A nanobody against a viral autophagy-related protein

The target was an autophagy-related protein from a viral metagenome, possibly a single domain of it, and the binder was a nanobody of 126 residues. All structures were generated by modelling, and their binding effects were predicted by scoring, not measured.

Target sequence: MPQKSSSSSYKNTTTFEERLQKSTKMTSLYPDRIPVIVEMSSSSASYNTYIASSHKVKYLVPYDITMGQFIKILRDKVKIEPVTALFFFINNKLFPIITPIGDIYKEHRDEDGFLYIEFCEESTFG

Starting nanobody: QVQLVESGGGLVQAGDSLRLSCAASGRTSSILQMAWFRQAPGKEREFVAAIRWSDGYTYYADSVRGRFTISKDNAKNTVNLRMNSLKSEDTAIYYCAASIYFLFDDPFEESDADYWGQGTQVTVSS

Co-folded model of the target and the binder:
């Protein structure tokens, strides 16, 4: 049984100093990009399948990309079925799909310099 | 938005050197990394080498380390692959790839490519 909620998280496998150094380096090299961490919620029905597969969690996205545009990119990259409803949370909040991620980053970035996005499937089949 | 065109392939003998080029055009300021992949007959496409656009950091597949060198030419918006000490095992179609959303320490994976070139054939006779 994996320690999914504690050991698979980017924060749980890295130190604050490592994360801060990395996010600072990335924003210095790419001032028009936002460092983002995207992970599936451990409460999602497909979590065990997701964590067992190869997947990327670290992204650098343009400042003006919207939540809707980024969700579309993520669906293509993580091979999630188009019919599956997904919810994307930042600090336990949902944001309108037209909201630029740069605006969210300004208000909701973590102290380590990353924006953390968690997604989960709609639990329609329990 | 980004077009990639490879050139420089051809027929060479084992032990020879060859230089491939990949010309990028369009919205090239969006590129985070560029990479070379190759596909031998009857085999899966495999990673060869990558270069991080911002600082020039390079990394290589074990099978080519020490023989191949990836570099970039900012004036021409090109990425080059200098292939030395070629072996028959290096026979493949070589593809240029670019990523605009993923830039981290991990190797450039095929799924990270947002744009691909059409490929250039390299044939190494023994």
């Amino acid at each position: 049984m994996p320690q999914k909620s504690s050991s698979s998280s980017y924060k749980n496998t890295t130190t604050f100093e490592e994360r801060l150094q990395k996010s600072t380096k990335m924003t210095s090299l790419y001032p028009d990009r936002i460092p983002v961490i995207v992970e599936m919620s451990s409460s999602s029905a497909s979590y065990n399948t997701y964590i067992a597969s190869s997947h990327k969690v670290k992204y650098l996205v343009p400042y003006d990309i919207t939540m809707g545009q980024f969700i579309k990119i993520l669906r293509d990259k993580v091979k999630i079925e188009p019919v599956t409803a997904l919810f994307f949370f930042i600090n336990n909040k949902l944001f309108p799909i037209i909201t630029p991620i740069g605006d969210i980053y300004k208000e909701h970035r973590d102290e380590d310099g990353f924006l953390y996005i968690e997604f989960c499937e709609e639990s329609t089949f329990g | 938005q980004v077009q990639l065109v490879e050139s420089g392939g051809g027929l060479v003998q084992a032990g020879d050197s060859l230089r491939l080029s990949c010309a990028a055009s369009g919205r090239t300021s969006s590129i985070l990394q560029m990479a070379w992949f190759r596909q031998a007959p009857g085999k899966e496409r495999e990673f060869v080498a990558a270069i991080r656009w911002s600082d020039g950091y390079t990394y290589y597949a074990d099978s080519v380390r020490g023989r191949f060198t990836i570099s970039k030419d900012n004036a021409k918006n090109t990425v080059n692959l200098r292939m030395n000490s070629l072996k028959s095992e290096d026979t493949a179609i070589y593809y240029c790839a670019a990523s605009i959303y993923f830039l981290f320490d991990d190797p450039f994976e095929e799924s990270d490519a947002d744009y691909w070139g059409q490929g250039t054939q390299v044939t190494v006779s023994s």

Residues are numbered sequentially along each chain, not by an antibody scheme. The starting design bound mainly through its third hypervariable loop, CDR3. Tyr101 made a backbone-to-backbone hydrogen bond with the target's strand residue Leu60, while Phe102, Leu103 and Phe104 packed along that strand and nearby. Asp112 and Asp114 formed salt bridges with the target's Lys56 and Lys77, respectively. From CDR1, Leu32 rested on the target's Tyr30, Arg33 and Leu60. Each mutant was made from, and compared with, the best design so far, called the parent.

1. Valine in place of Ile100, in CDR3, left predicted binding about the same. Both residues hydrogen-bonded to the target's Arg33 through the backbone, which probably explained why one carbon fewer mattered little. The parent kept isoleucine.

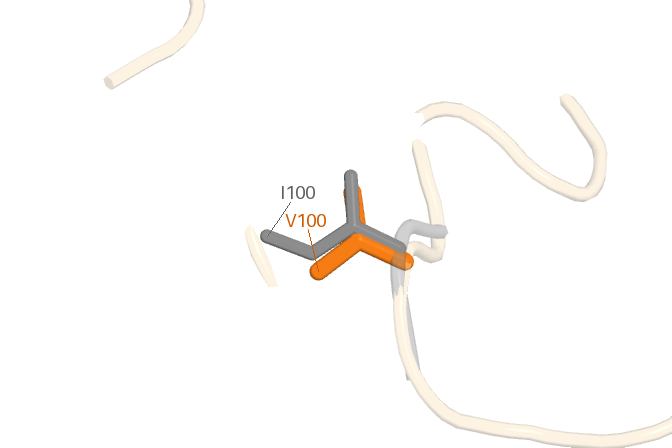
Valine in place of Ile100, with the old side chain gray and the new one orange; target residues, blue in these close-ups, are too distant to appear here. Each close-up shows one of several predicted models, with close polar atoms joined by dashes; the discussion ignores those that don't recur across predictions.

2. Asparagine in place of Asp114, in CDR3, was predicted to impair binding. The aspartate had paired with Lys77 on a target helix, and the mutant could not be placed on the target with confidence. Asparagine is similar in shape but neutral, which suggested that the charge mattered.

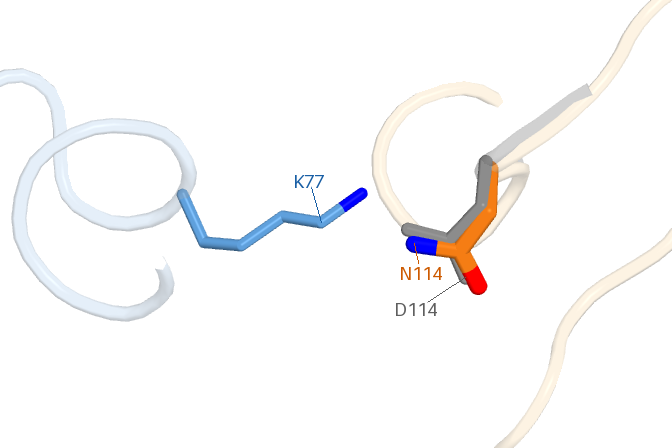
Asparagine in place of Asp114, laid onto the parent's pose, with target Lys77.

3. Serine in place of Asp114 was inferior by the score. Again no reliable binding arrangement emerged. A short, neutral hydroxyl side chain could not supply the salt bridge to the target's Lys77, and aspartate stayed.

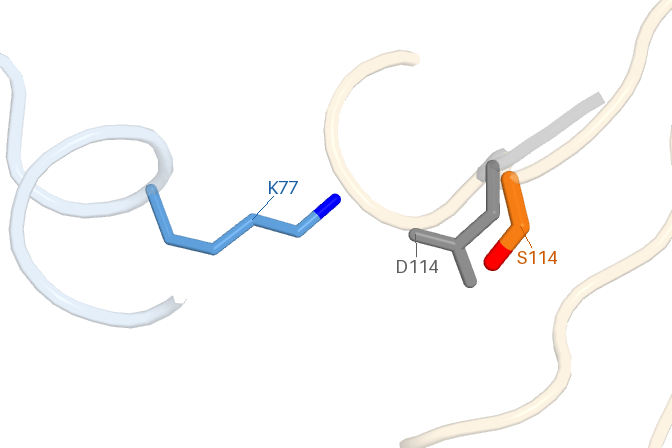
Serine in place of Asp114, with target Lys77.

4. Glycine in place of Phe102, together with histidine in place of Ser111, both in CDR3, was predicted to improve binding. The phenylalanine had packed against the target's Lys56, Tyr59 and Lys77, whereas glycine only brushed the surface. Ser111 had scarcely reached Lys77, but the larger histidine lay against the target's loop of Ser54, His55 and Lys56 and made a backbone hydrogen bond to Lys77. The binder's Asp106 also gained a salt bridge with target Lys22. The new contacts may have outweighed the lost ring, although neither replacement could be credited alone. This mutant became the parent.

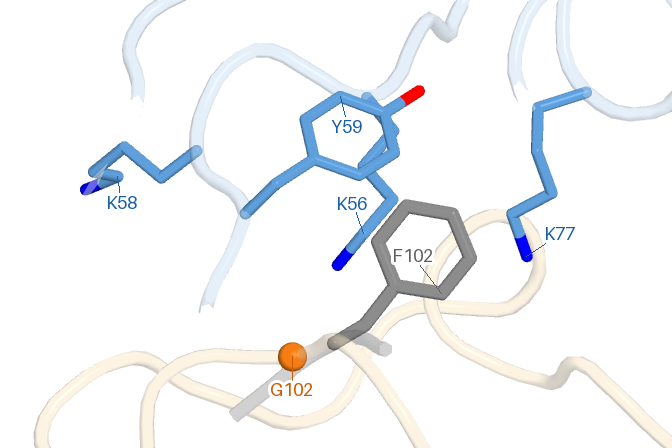
Glycine in place of Phe102, with target Lys56, Lys58, Tyr59 and Lys77.

5. With tryptophan in place of Asp114, the score fell sharply. The model gave no dependable pose. Like asparagine and serine, tryptophan removed the charge facing the target's Lys77, and its bulk may have added to the cost.

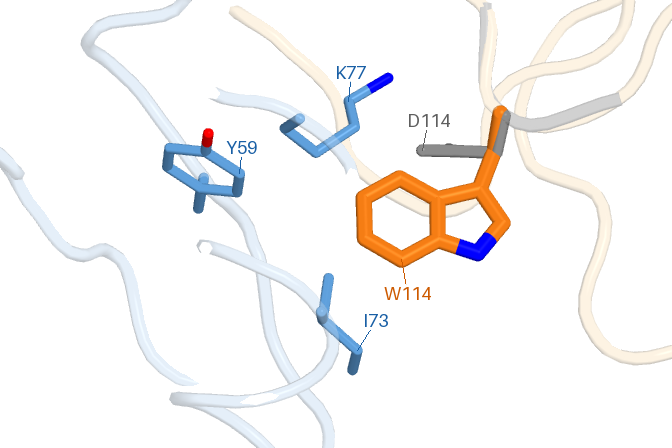
Tryptophan in place of Asp114, laid onto the parent's pose, with target Tyr59, Ile73 and Lys77.

6. Lysine in place of Glu109, in CDR3, was superior by the score and was carried forward. Neither side chain held a steady contact with the target, so direct contacts did not explain the result. Elsewhere in the loop, Asp105 gained a salt bridge with target Lys58 as Asp106 lost its bridges to Lys22 and Lys58. Leu103 gained packing on target Tyr30 and a backbone hydrogen bond to Lys56, while Phe104 left target Met26. The charge reversal perhaps acted through the loop's conformation.

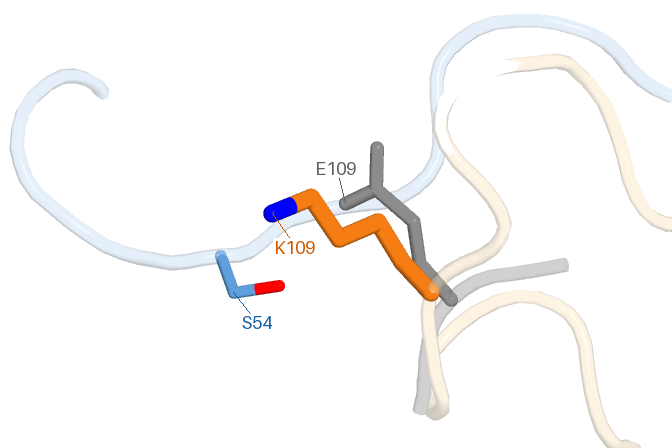
Lysine in place of Glu109, with target Ser54.

7. Tyrosine in place of Ala113, in CDR3, was predicted to impair binding severely. Alanine had made a backbone hydrogen bond to the target's Lys77, which tyrosine only grazed. The binder's Leu103 also shifted from target Tyr30 and Lys56 toward Met26 and Lys58. A large ring between the two salt-bridging aspartates may have disturbed the backbone, and alanine was retained.

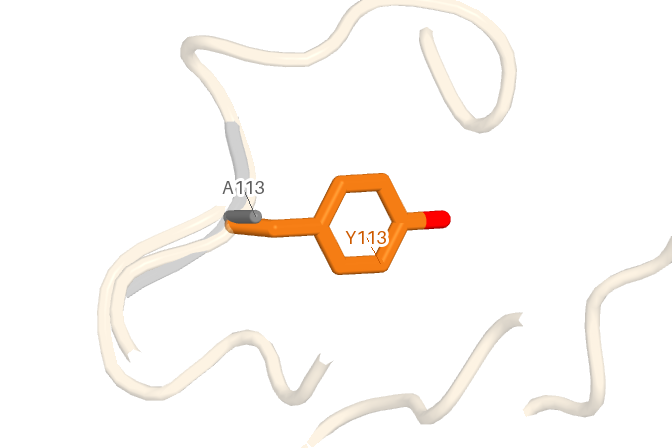
Tyrosine in place of Ala113, with no target residue near enough to be drawn.

8. Glycine in place of Tyr101, with methionine in place of Leu103, both in CDR3, gave a far inferior score. Tyrosine had paired its backbone with the target's Leu60 and packed on Ile73; glycine bonded to Lys56 instead. Methionine lay on target Lys58, giving up leucine's contacts with Tyr30 and Lys56. The whole pose shifted, and new polar contacts from the binder's N-terminus and CDR1 accompanied the loss of the salt bridge from Asp112 to target Lys56. Tyrosine may have held the loop in register, but the two effects were not separated.

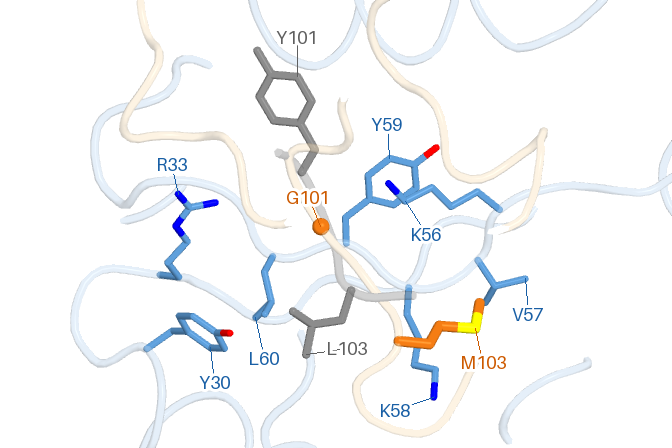
Glycine in place of Tyr101 and methionine in place of Leu103, with target residues including Tyr30, Lys56, Lys58 and Leu60.

9. Asparagine in place of Gly102, with isoleucine in place of Leu103, was predicted to impair binding greatly. Where glycine had made only glancing contact, asparagine packed on the target's Lys56 and hydrogen-bonded to the backbone of Lys58. Isoleucine packed on target Met26 and Tyr30 but lacked leucine's backbone bond to Lys56. The binder's His111 lost its hydrogen bond to target Ser54, and the salt bridge to Lys56 passed from Asp112 to Asp114. The added contacts apparently did not repay this rearrangement, and the pair was discarded.

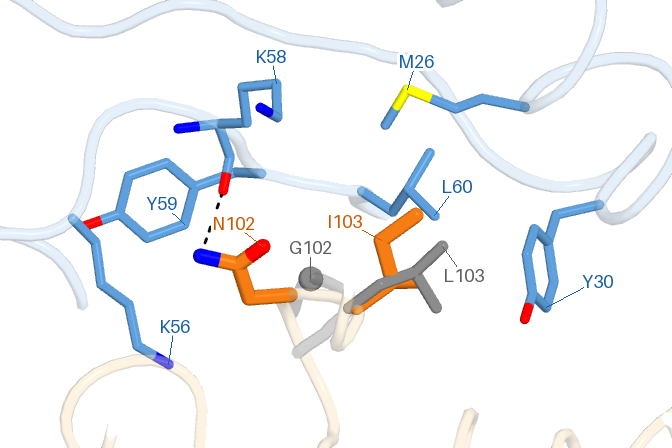
Asparagine in place of Gly102 and isoleucine in place of Leu103, with target residues including Met26, Tyr30, Lys56 and Lys58.

10. Isoleucine in place of Leu32, in CDR1, proved inferior by the score. Both isomers packed on the target's Tyr30, Arg33 and Leu60. However, the binder's Leu103 lost its hold on target Tyr30 and Lys56, and Asp105 lost its bridge to Lys58. Branching nearer the backbone may have fitted this patch less well and displaced CDR3.

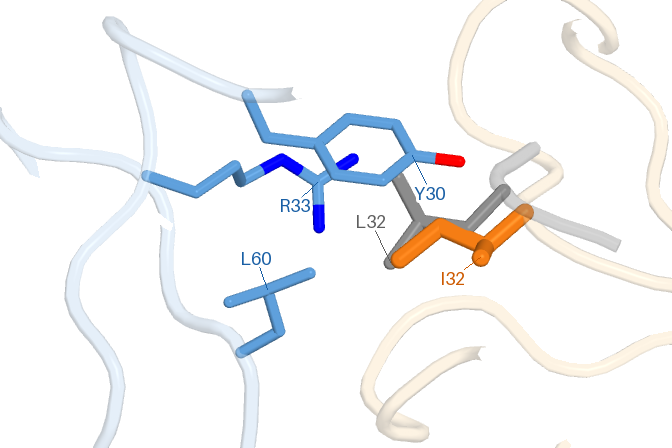
Isoleucine in place of Leu32, with target Tyr30, Arg33 and Leu60.

11. Valine in place of Leu103 was predicted to improve binding. Leucine had packed on the target's Tyr30 and bonded to Lys56 through its backbone, while valine made only faint contact with Met26 and Lys56. Its neighbors gained, however: Tyr101 packed on target Tyr59, Gly102 took over the backbone bond to Lys56, and Phe104 reached Lys22. The shorter side chain probably let them settle more closely. This mutant became the parent.

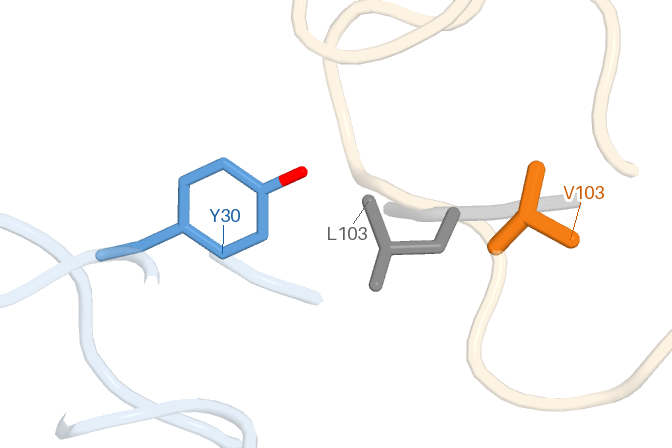
Valine in place of Leu103, with target Tyr30.

12. Asparagine in place of Leu32 was much inferior by the score. It still packed on the target's Tyr30 and added a backbone hydrogen bond there, but lost leucine's packing on Arg33 and Leu60. The binder's Tyr101 also moved from target Tyr59 to Pro62. A polar amide seemed a poor match for this largely nonpolar patch.

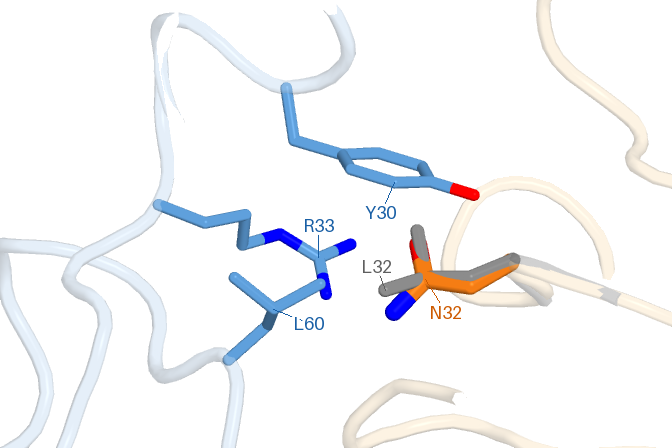
Asparagine in place of Leu32, with target Tyr30, Arg33 and Leu60.

13. For phenylalanine in place of Leu32, the prediction was a large impairment of binding. The ring met the same target residues as leucine, Tyr30, Arg33 and Leu60, but Arg52 of CDR2 drew away from the target's Lys25 and Leu29. Taken with isoleucine and asparagine, this suggested that the site needed leucine's shape as well as its hydrophobicity. Leucine stayed.

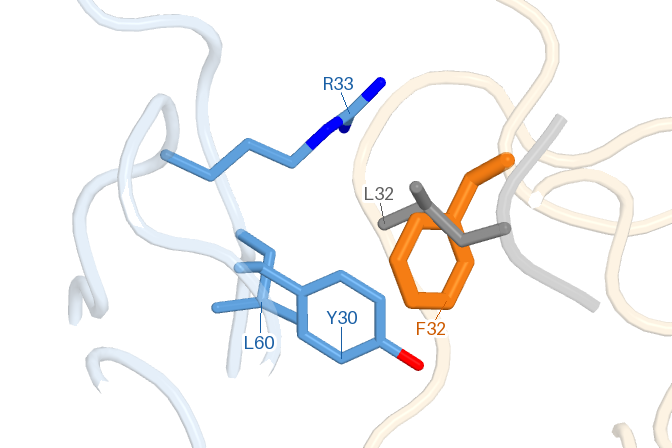
Phenylalanine in place of Leu32, with target Tyr30, Arg33 and Leu60.

14. Aspartate in place of Ile100, with tryptophan in place of Asp114, scored far below the parent. Position 100 kept its backbone bond to the target's Arg33, without forming a salt bridge. Tryptophan exchanged the bridge to target Lys77 for packing on Lys56, Tyr59, Ile73 and Lys77. Meanwhile Gly102 lost its bond to Lys56, and Phe104 left target Lys22 and Lys58. Tryptophan alone had fared badly in an earlier parent, making it the likelier cause, though aspartate's share was unknown.

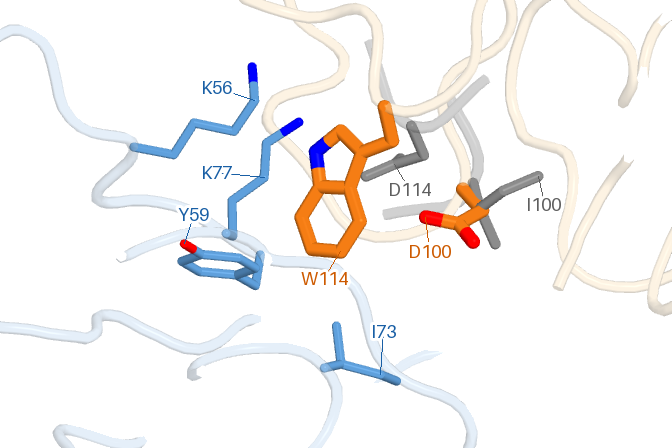
Aspartate in place of Ile100 and tryptophan in place of Asp114, with target Lys56, Tyr59, Ile73 and Lys77.

15. Serine in place of Asp112, in CDR3, was predicted to impair binding markedly. The salt bridge with the target's Lys56 gave way to a marginal contact. The binder's Gly102 also lost its bond to that lysine, and Tyr101 and Phe104 lost some packing. The carboxylate may have held Lys56 in position for the rest of the loop, and it was retained.

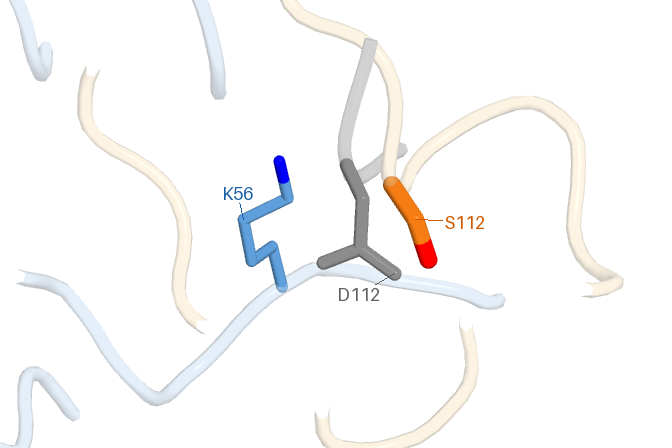
Serine in place of Asp112, with target Lys56.

16. Glutamine in place of Phe104, in CDR3, was far inferior by the score. The ring had sat among the target's helical Lys22 and Met26, its strand residues Pro35, Lys58, Tyr59 and Leu60, and its Phe114. Glutamine kept no stable contact, and the adjacent Asp105 lost its bridge to target Lys58. This pocket, lined by nonpolar side chains and lysine methylenes, appeared to need a hydrophobic occupant.

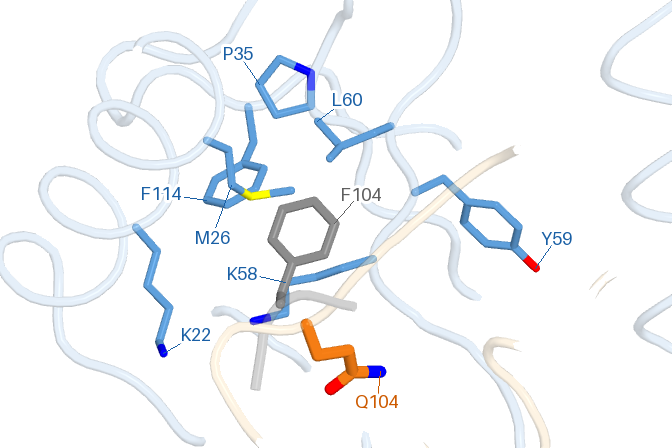
Glutamine in place of Phe104, with target Lys22, Met26, Pro35, Lys58, Tyr59, Leu60 and Phe114.

17. Asparagine in place of Leu32, with phenylalanine in place of Gly102, was predicted to impair binding heavily. In the parent, leucine had packed on the target's Tyr30, Arg33 and Leu60, and glycine had bonded to Lys56; the mutant could not be reliably positioned. Asparagine alone had already been very costly, so the effect of restoring phenylalanine remained uncertain.

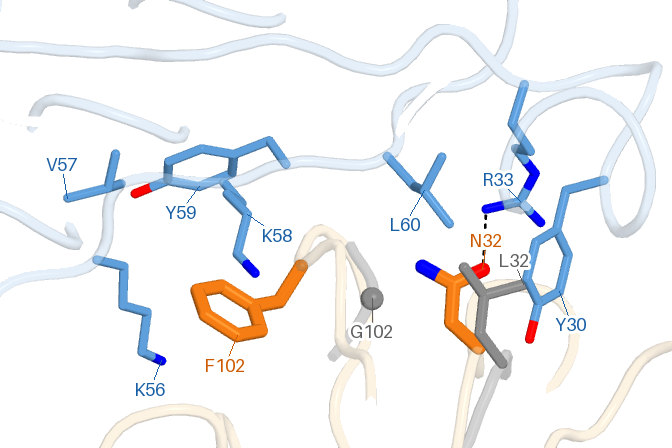
Asparagine in place of Leu32 and phenylalanine in place of Gly102, with target residues including Tyr30, Arg33, Lys56 and Leu60.

The best design was mutant 11, which differed from the start by Gly102, Val103, Lys109 and His111. It was far superior to the starting design by the score, and its interface was modelled with confidence.

Final nanobody: QVQLVESGGGLVQAGDSLRLSCAASGRTSSILQMAWFRQAPGKEREFVAAIRWSDGYTYYADSVRGRFTISKDNAKNTVNLRMNSLKSEDTAIYYCAASIYGVFDDPFKEHDADYWGQGTQVTVSS

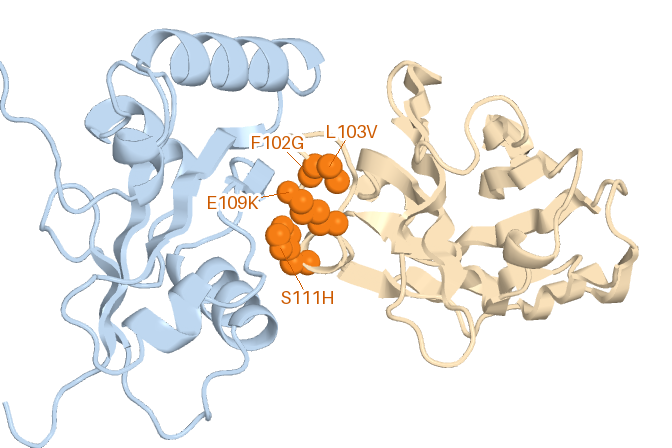
The final complex, with the target pale blue, the binder pale orange and the side chains that differ from the start as orange spheres.

Against this target, the predictions favored two hydrophobic anchors on the binder: phenylalanine at 104, in the pocket between the target's helix and strands, and leucine at 32, on target Tyr30, Arg33 and Leu60. They also favored aspartates at 112 and 114, facing target Lys56 and Lys77. Tyr101 lay along the target's strand, and Asp105 paired with its Lys22 and Lys58, though neither was tested alone. Valine was preferred to leucine at 103 and lysine to glutamate at 109, both apparently for indirect reasons, while glycine at 102 and histidine at 111 were favored as a pair. Position 100 accepted isoleucine or valine. The changes to avoid, by these predictions, were a polar residue at either anchor, a different hydrophobic shape at 32, a bulky ring at 113, and loss of the negative charge at 112 or 114.